Designing a minibinder for a thioredoxin family protein

The target is a thioredoxin family protein from Zhenhengia yiwuensis.

Target sequence: MQEVTTKEQIQDELNGHEMVVLYFTGSTCGACQAIRSKLEAMLRTYPYVKGIEVNGMKWPHIAADYGVFTLPIFILFVRAKEVVRESKHVNLLNFEERILRYQSMLEE

Starting binder sequence: MKKEVKKELKKIVKKALKAAKESDDQVAVAKQFARDVLKALKKYGVPKEDLLERARLMVILNGGDDVDKRDRFIDAAEKIVLAN

Predicted complex (target, then binder):
Amino acid sequence: MQEVTTKEQIQDELNGHEMVVLYFTGSTCGACQAIRSKLEAMLRTYPYVKGIEVNGMKWPHIAADYGVFTLPIFILFVRAKEVVRESKHVNLLNFEERILRYQSMLEE
Amino acid sequence: MKKEVKKELKKIVKKALKAAKESDDQVAVAKQFARDVLKALKKYGVPKEDLLERARLMVILNGGDDVDKRDRFIDAAEKIVLAN
Repeated sequence: MQEVTTKEQIQDELNGHEMVVLYFTGSTCGACQAIRSKLEAMLRTYPYVKGIEVNGMKWPHIAADYGVFTLPIFILFVRAKEVVRESKHVNLLNFEERILRYQSMLEE
Repeated sequence: MKKEVKKELKKIVKKALKAAKESDDQVAVAKQFARDVLKALKKYGVPKEDLLERARLMVILNGGDDVDKRDRFIDAAEKIVLAN
């Protein structure tokens, strides 16, 4: 999963892909590493979704700009618009279902 | 979801977004949007959740950049629809 370190990089990815998952992580958390691995595995199934991550502990001002005050958090963007976010009690099955549902709606 | 249902929902969303841009009373706009959605639900017999989720995406993709205003509007309308 591509790590980004600036808001400009985030905006470039949001504008370059129809669906983006933005993952804010804490860099040293064991549970965060497990969640990151599960997210990467899920994203391999959905090549139309771009995954990017930000270290929210290292760049807390970027996290704050997106209203992120707890870690970890996943945010789904569709055509650069935030559609859903999931926090530290993340159910990846629910998040995956949202990806599938929104992709279906975009196909019309 | 059938083509005619999607077409009618697009019209309902377009009307609501125009009204939200032009009105001082966002609660009244949300109530009218909810009434229009309820009428479509009765007319076509589609599941509430499916129609509401598609309406939410249409509002998100076609609305303004004020996420909080957008979300308050959608949430208020959804509550009315689910209560009826």

All structures and effects described here come from a prediction model and may not reflect real binding.

1. Q: What happens when the binder's third helix receives E to D at position 49, E to F at 53, R to I at 54 and A to V at 55? A: Predicted binding is much weaker, and the starting design stays. The variant cannot be placed reliably. Originally, E53 forms a salt bridge with target R101, and both E53 and R54 lie against target M105. Phenylalanine cannot keep that bridge, a possible cause, though the mutations are not tested separately.

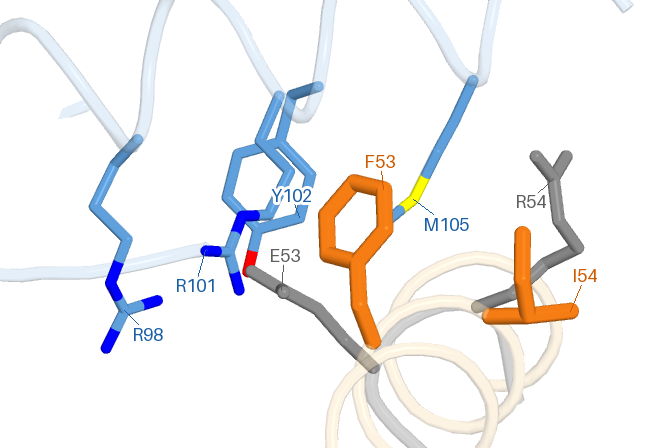
E to F at 53 and R to I at 54, overlaid on the earlier pose near R101 and M105, with old side chains gray, new ones orange and target residues blue. Each close-up shows one of several predicted models, with close polar atoms joined by dashes; the text follows the consensus of the predictions, so the two can differ.

2. Q: How does L to F at position 61, in the same helix, fare? A: It is strongly disfavored by the calculation. L61 rests against target V78 and R79, whereas the variant has no dependable pose. The larger, rigid ring may not fit there.

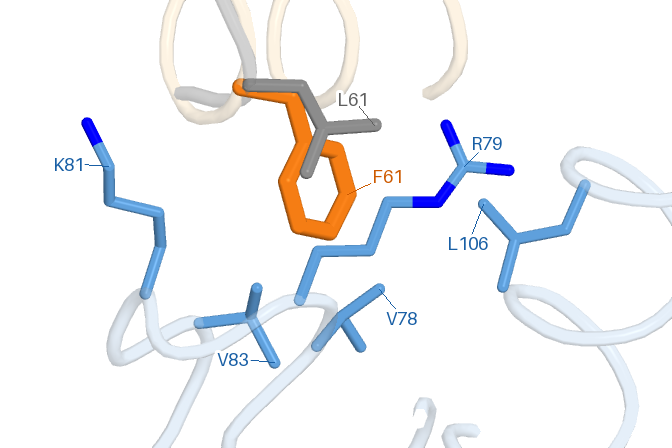
L to F at 61, overlaid on the earlier pose near target V78 and R79.

3. Q: What follows from E to F at position 53, R to M at 54, D to S at 65 and R to K at 70? A: The modelled interface deteriorates sharply, leaving the binder's placement uncertain. The salt bridges from E53 to target R101 and from loop residue D65 to target K81 are no longer possible. R70's hydrogen bond to the target's E82 backbone is also at risk.

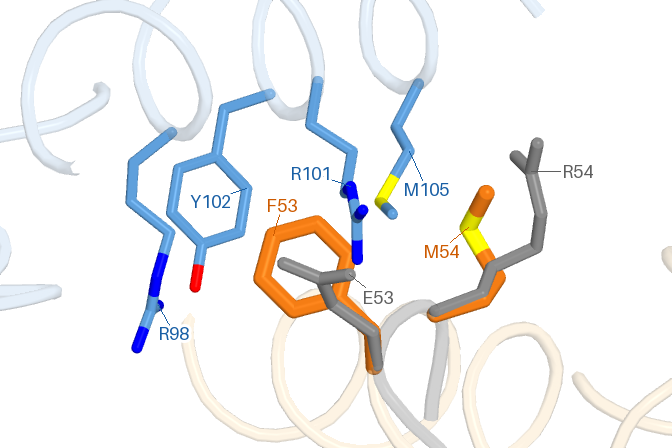
E to F at 53 and R to M at 54, overlaid on the earlier pose near target R101 and M105.

4. Q: What about E to D at position 53, L to V at 57, L to Q at 61 and R to K at 72? A: The predicted effect is positive, and this becomes the best design so far. The pose shifts. D53 bridges both target R98 and R101 and hydrogen-bonds to Y102. V57 adds target L106 to its contacts with Y102 and M105. Q61 leaves target V78 and R79 to hydrogen-bond with the L106 backbone, while position 72 stays off the interface.

Elsewhere, binder R56 gains target V83 and Y102, and I60 trades V83 for V78, while D65 and R70 lose their earlier bonds. Shorter side chains at 53 and 57 may let the helix settle differently, but no single mutation can be credited.

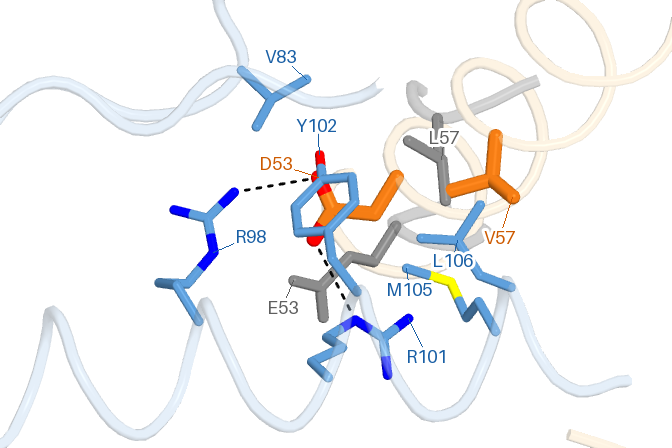
E to D at 53 and L to V at 57, with target R98, R101, Y102, M105 and L106.

5. Q: What does I to Y at position 60, in the third helix, do? A: The variant is predicted to bind far more weakly, with no trustworthy pose. I60 nestles against target V78, R79 and K81, where a bulky, polar-tipped ring probably fits poorly.

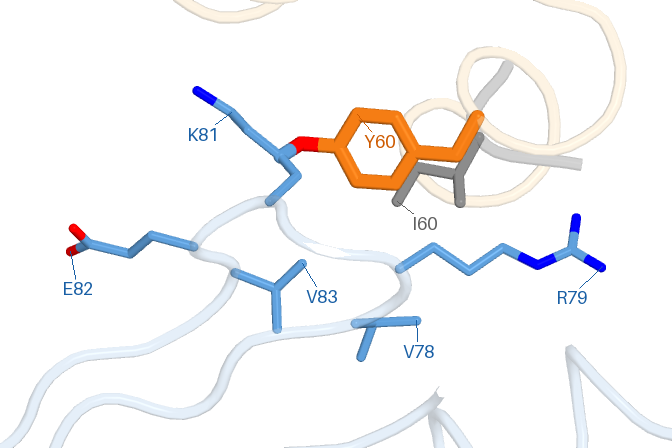
I to Y at 60, with target V78, R79 and K81.

6. Q: And R to Q at position 54 with I to Q at 60? A: The predicted effect is strongly negative, and no clear pose emerges. R54 now forms a salt bridge with target E108, which neutral glutamine cannot reproduce. Position 60 also exchanges a hydrophobic side chain for a polar one. Either could be responsible.

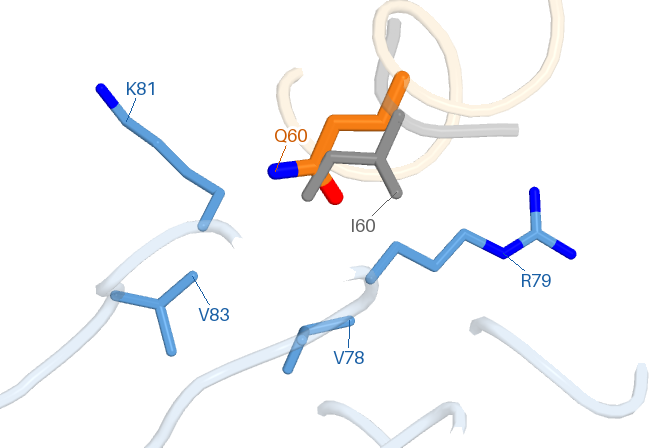
I to Q at 60, with target V78, R79 and K81.

7. Q: What is the effect of D to N at position 71, in the fourth helix? A: Predicted binding is much stronger, and N71 joins the best design so far. Like aspartate, asparagine lies against target K81, but it adds a hydrogen bond to the A80 backbone. Its amide can donate a hydrogen to a backbone carbonyl, which charged aspartate cannot, and this likely explains the gain. Binder E78 also gains a salt bridge with K81, although R56 now sits near that same positive charge.

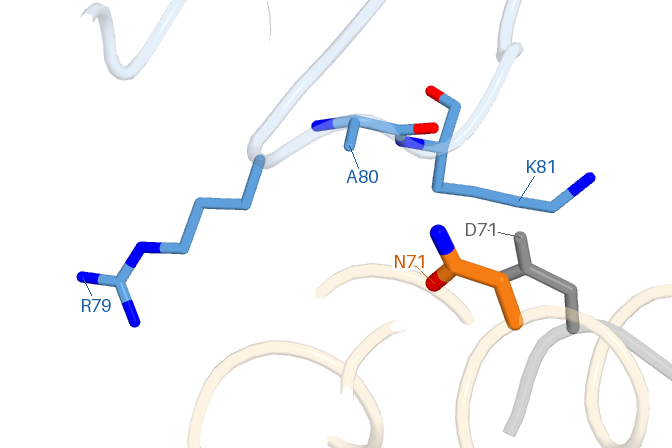
D to N at 71, with target R79, A80 and K81.

8. Q: How does the binder respond to R to L at position 56, in the third helix? A: The modelled interface deteriorates greatly. R56 touches target V83 and hydrogen-bonds to Y102, while leucine makes no lasting contact. Arginine's reach and hydrogen bonding apparently outweigh any repulsion from nearby target K81 and R98.

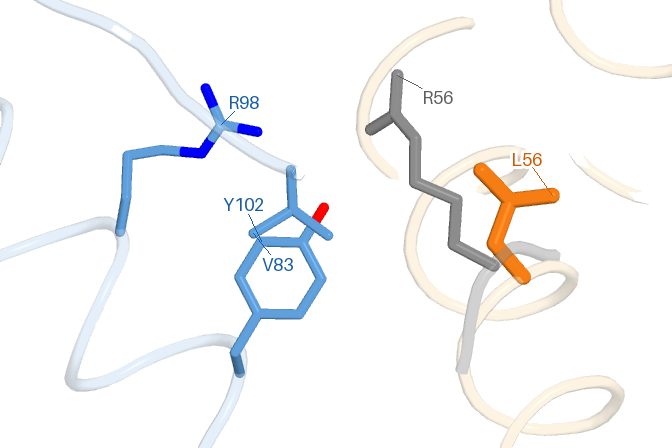
R to L at 56, with target V83, R98 and Y102.

9. Q: What comes of D to S at position 50 with R to D at 70? A: The calculation strongly disfavors the pair. D50 contacts target R101, including a hydrogen bond from its own backbone, and R70 now bonds to the target's R79 backbone. Neither replacement keeps a stable contact. Binder R56 also loses its bond to target Y102, and V57 loses L106, suggesting a disturbance that spreads beyond the mutated sites.

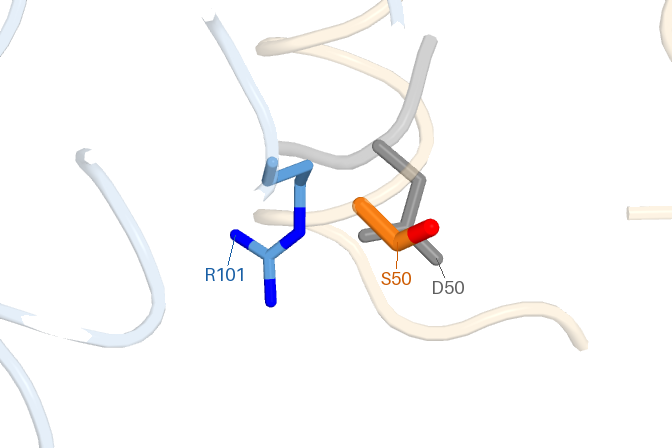
D to S at 50, with target R101.

10. Q: What if D to E at position 50 accompanies R to L at 56? A: Predicted binding is far weaker, and the pose is unresolved. Glutamate keeps the negative charge beside target R101, but L56 cannot hydrogen-bond to target Y102. Round 8 shows that L56 alone is costly, so little can be concluded about E50.

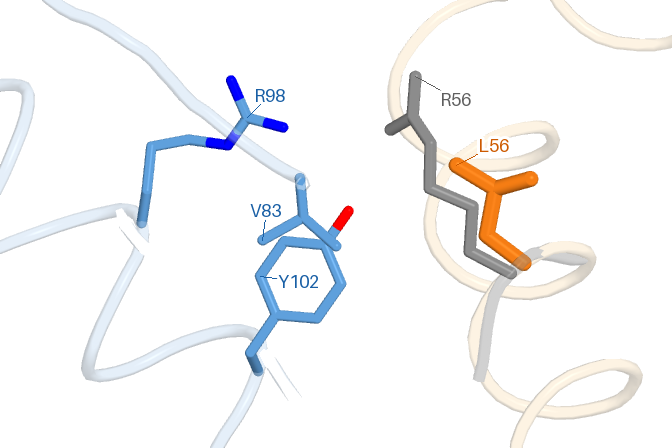
R to L at 56, with target V83, R98 and Y102.

11. Q: How do R to E at position 54 and Q to D at 61 perform? A: Their predicted effect is heavily negative, with no reliable placement. Reversing the charge at 54 would turn attraction to target E108 into repulsion. Aspartate at 61 is shorter than glutamine and lacks its donor group, so it may miss the target's L106 backbone.

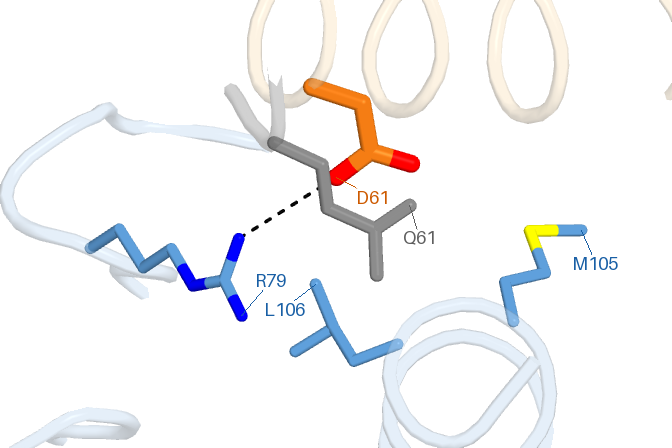
Q to D at 61, with target R79, M105 and L106.

12. Q: What results from Y to L at position 44, D to K at 53, I to L at 60 and N to K at 71? A: This variant is predicted to bind much more weakly and cannot be positioned with confidence. Y44, in the second helix, is off the interface. K53 would bring positive charge toward target R98 and R101, and K71 toward target K81. Repulsion is plausible, and any effect of the subtler change at 60 is hidden.

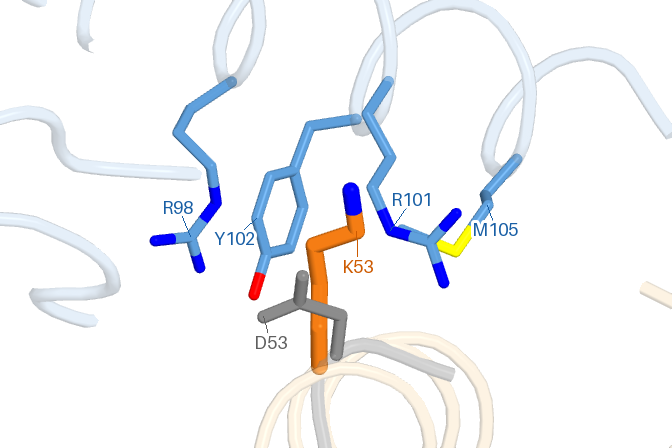
D to K at 53, overlaid on the earlier pose near target R98, R101 and Y102.

13. Q: What about R to I at position 56, N to Y at 71, I to D at 74 and E to Y at 78? A: The modelled interface deteriorates severely, and no pose is convincing. Binder N71, I74 and E78 all meet target K81, through packing or a salt bridge. Replacing them together probably dismantles that cluster, while I56 cannot supply the hydrogen bond to target Y102.

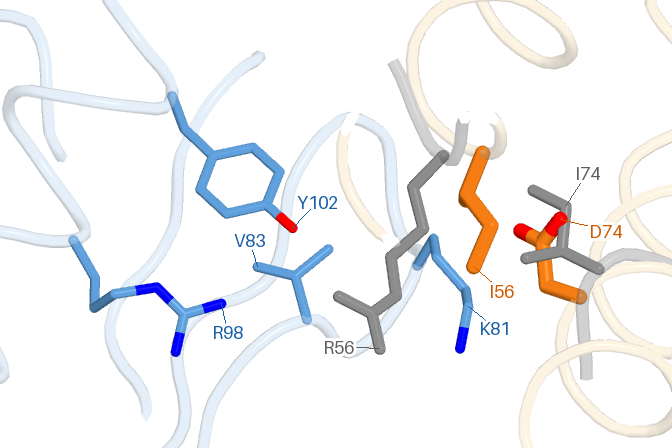
R to I at 56 and I to D at 74, overlaid on the earlier pose near target K81, V83 and Y102.

14. Q: How does the third helix take E to I at position 49, D to Q at 50, R to P at 54 and R to F at 56? A: The set is strongly disfavored by the calculation, and its placement is unclear. It removes two acids near target R98 and R101, plus the arginines that reach target E108 and Y102. Proline may also distort the helix.

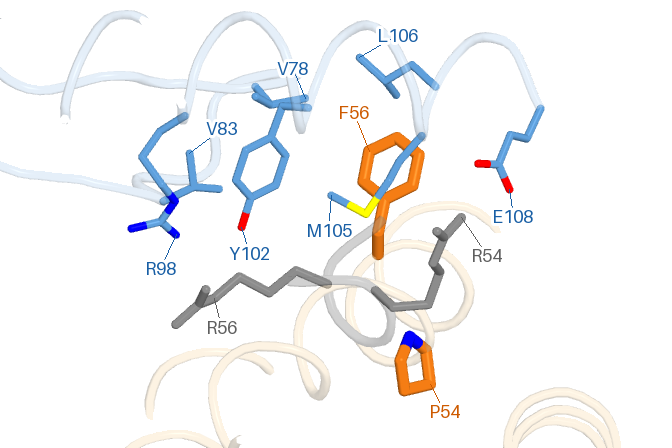
R to P at 54 and R to F at 56, overlaid on the earlier pose near target Y102, M105 and E108.

15. Q: What happens with R to Y at position 54, R to E at 70, N to D at 71 and I to Y at 74? A: Predicted binding weakens greatly, without a credible pose. D71 undoes the gain of round 7. In addition, Y54 cannot form a salt bridge with target E108, E70 lacks arginine's donors for the target's R79 backbone, and Y74 may crowd target K81.

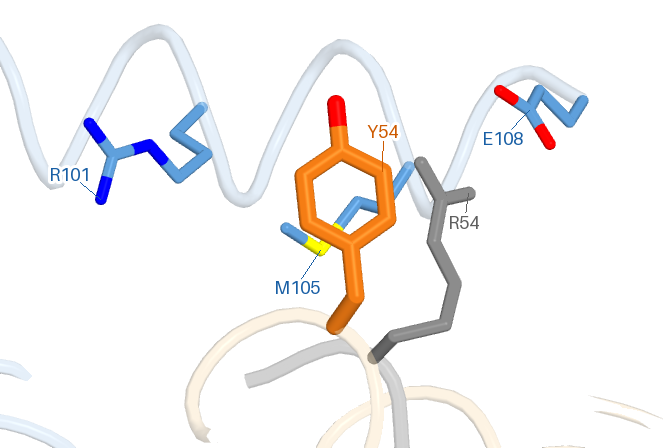
R to Y at 54, with target R101, M105 and E108.

16. Q: What do K to R at position 6, R to Q at 70, I to P at 74 and E to A at 78 produce? A: The predicted effect is large and negative. In the first helix, K6 forms a salt bridge with target E108, which R6 only grazes. Q70, P74 and A78 lose hold of target R79 or K81, and the hydrogen bonds from binder R56 and N71 disappear. Proline may be disrupting the fourth helix, though its role is not isolated.

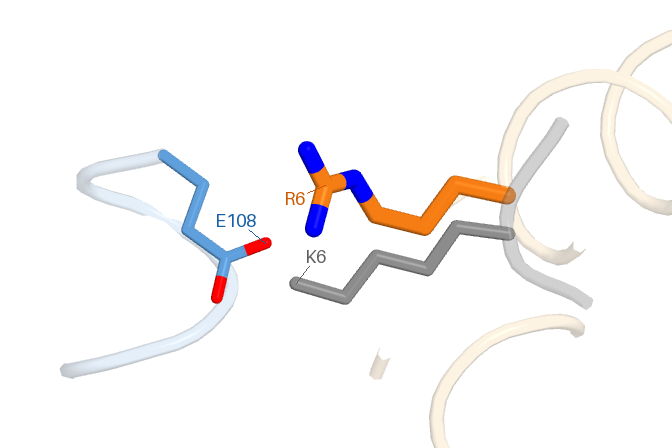
K to R at 6, with target E108.

17. Q: What does D to H at position 53 do alone? A: The binder is predicted to bind far more weakly, and its pose becomes uncertain. D53 pairs with target R98 and R101 and hydrogen-bonds to Y102. Histidine is bulkier and mostly neutral, so the result suggests this site needs a compact acid.

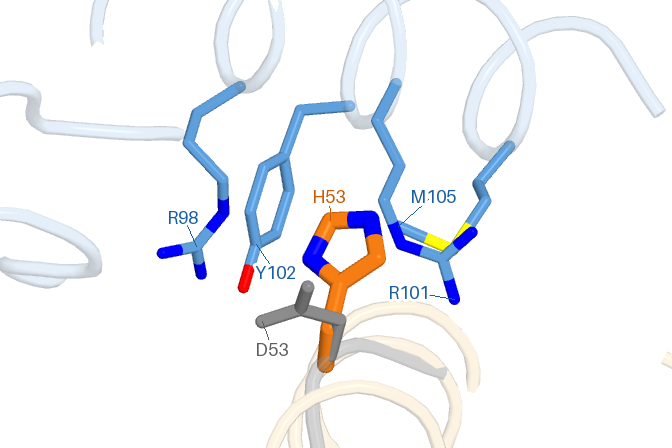
D to H at 53, overlaid on the earlier pose near target R98, R101 and Y102.

18. Q: How do M to E at position 1 and I to L at 74 fare? A: The modelled interface improves, and both mutations are kept. M1 has no regular contact, whereas E1 just brushes target R101. L74 lies against target K81, as isoleucine did. These small contact changes do not clearly explain the gain or assign it to either mutation.

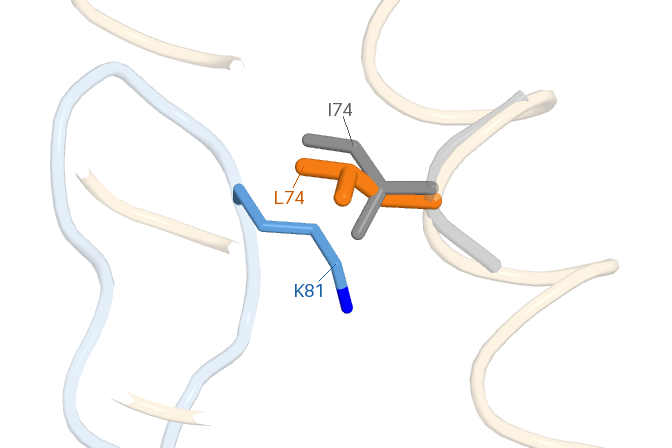
I to L at 74, with target K81.

The best design overall combines the mutations of rounds 4, 7 and 18. Its interface is confidently modelled, and its predicted binding is much stronger than the starting design's.

Final binder sequence: EKKEVKKELKKIVKKALKAAKESDDQVAVAKQFARDVLKALKKYGVPKEDLLDRARVMVIQNGGDDVDKRNKFLDAAEKIVLAN

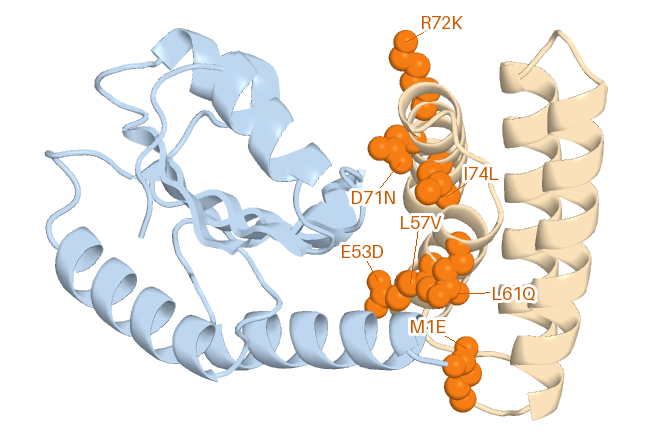
The final complex, with the target pale blue, the binder pale orange and side chains that differ from the start as orange spheres.

What does this target want? Along the binder's third helix, the predictions favor a compact acid, D53, against target R98, R101 and Y102, with E49 and D50 nearby. They favor R56 reaching target Y102 and V83, and modest hydrophobic side chains, V57 against target Y102, M105 and L106 and I60 against V78, R79 and K81. Binder K6 and R54 supply positive charge for target E108.

The favored design also hydrogen-bonds to the target's backbone, from Q61 to L106, R70 to R79 and N71 to A80, and surrounds target K81 with L74, D75 and E78. Support is clearest at positions 53, 56, 60 and 71, where single mutations were tested.

The predictions argue against histidine at 53, leucine at 56, aspartate at 71 and aromatic rings at 60 or, in the starting pose, 61. Charge reversals at salt bridges and prolines within the contacting helices also look unfavorable, though they appear only alongside other mutations.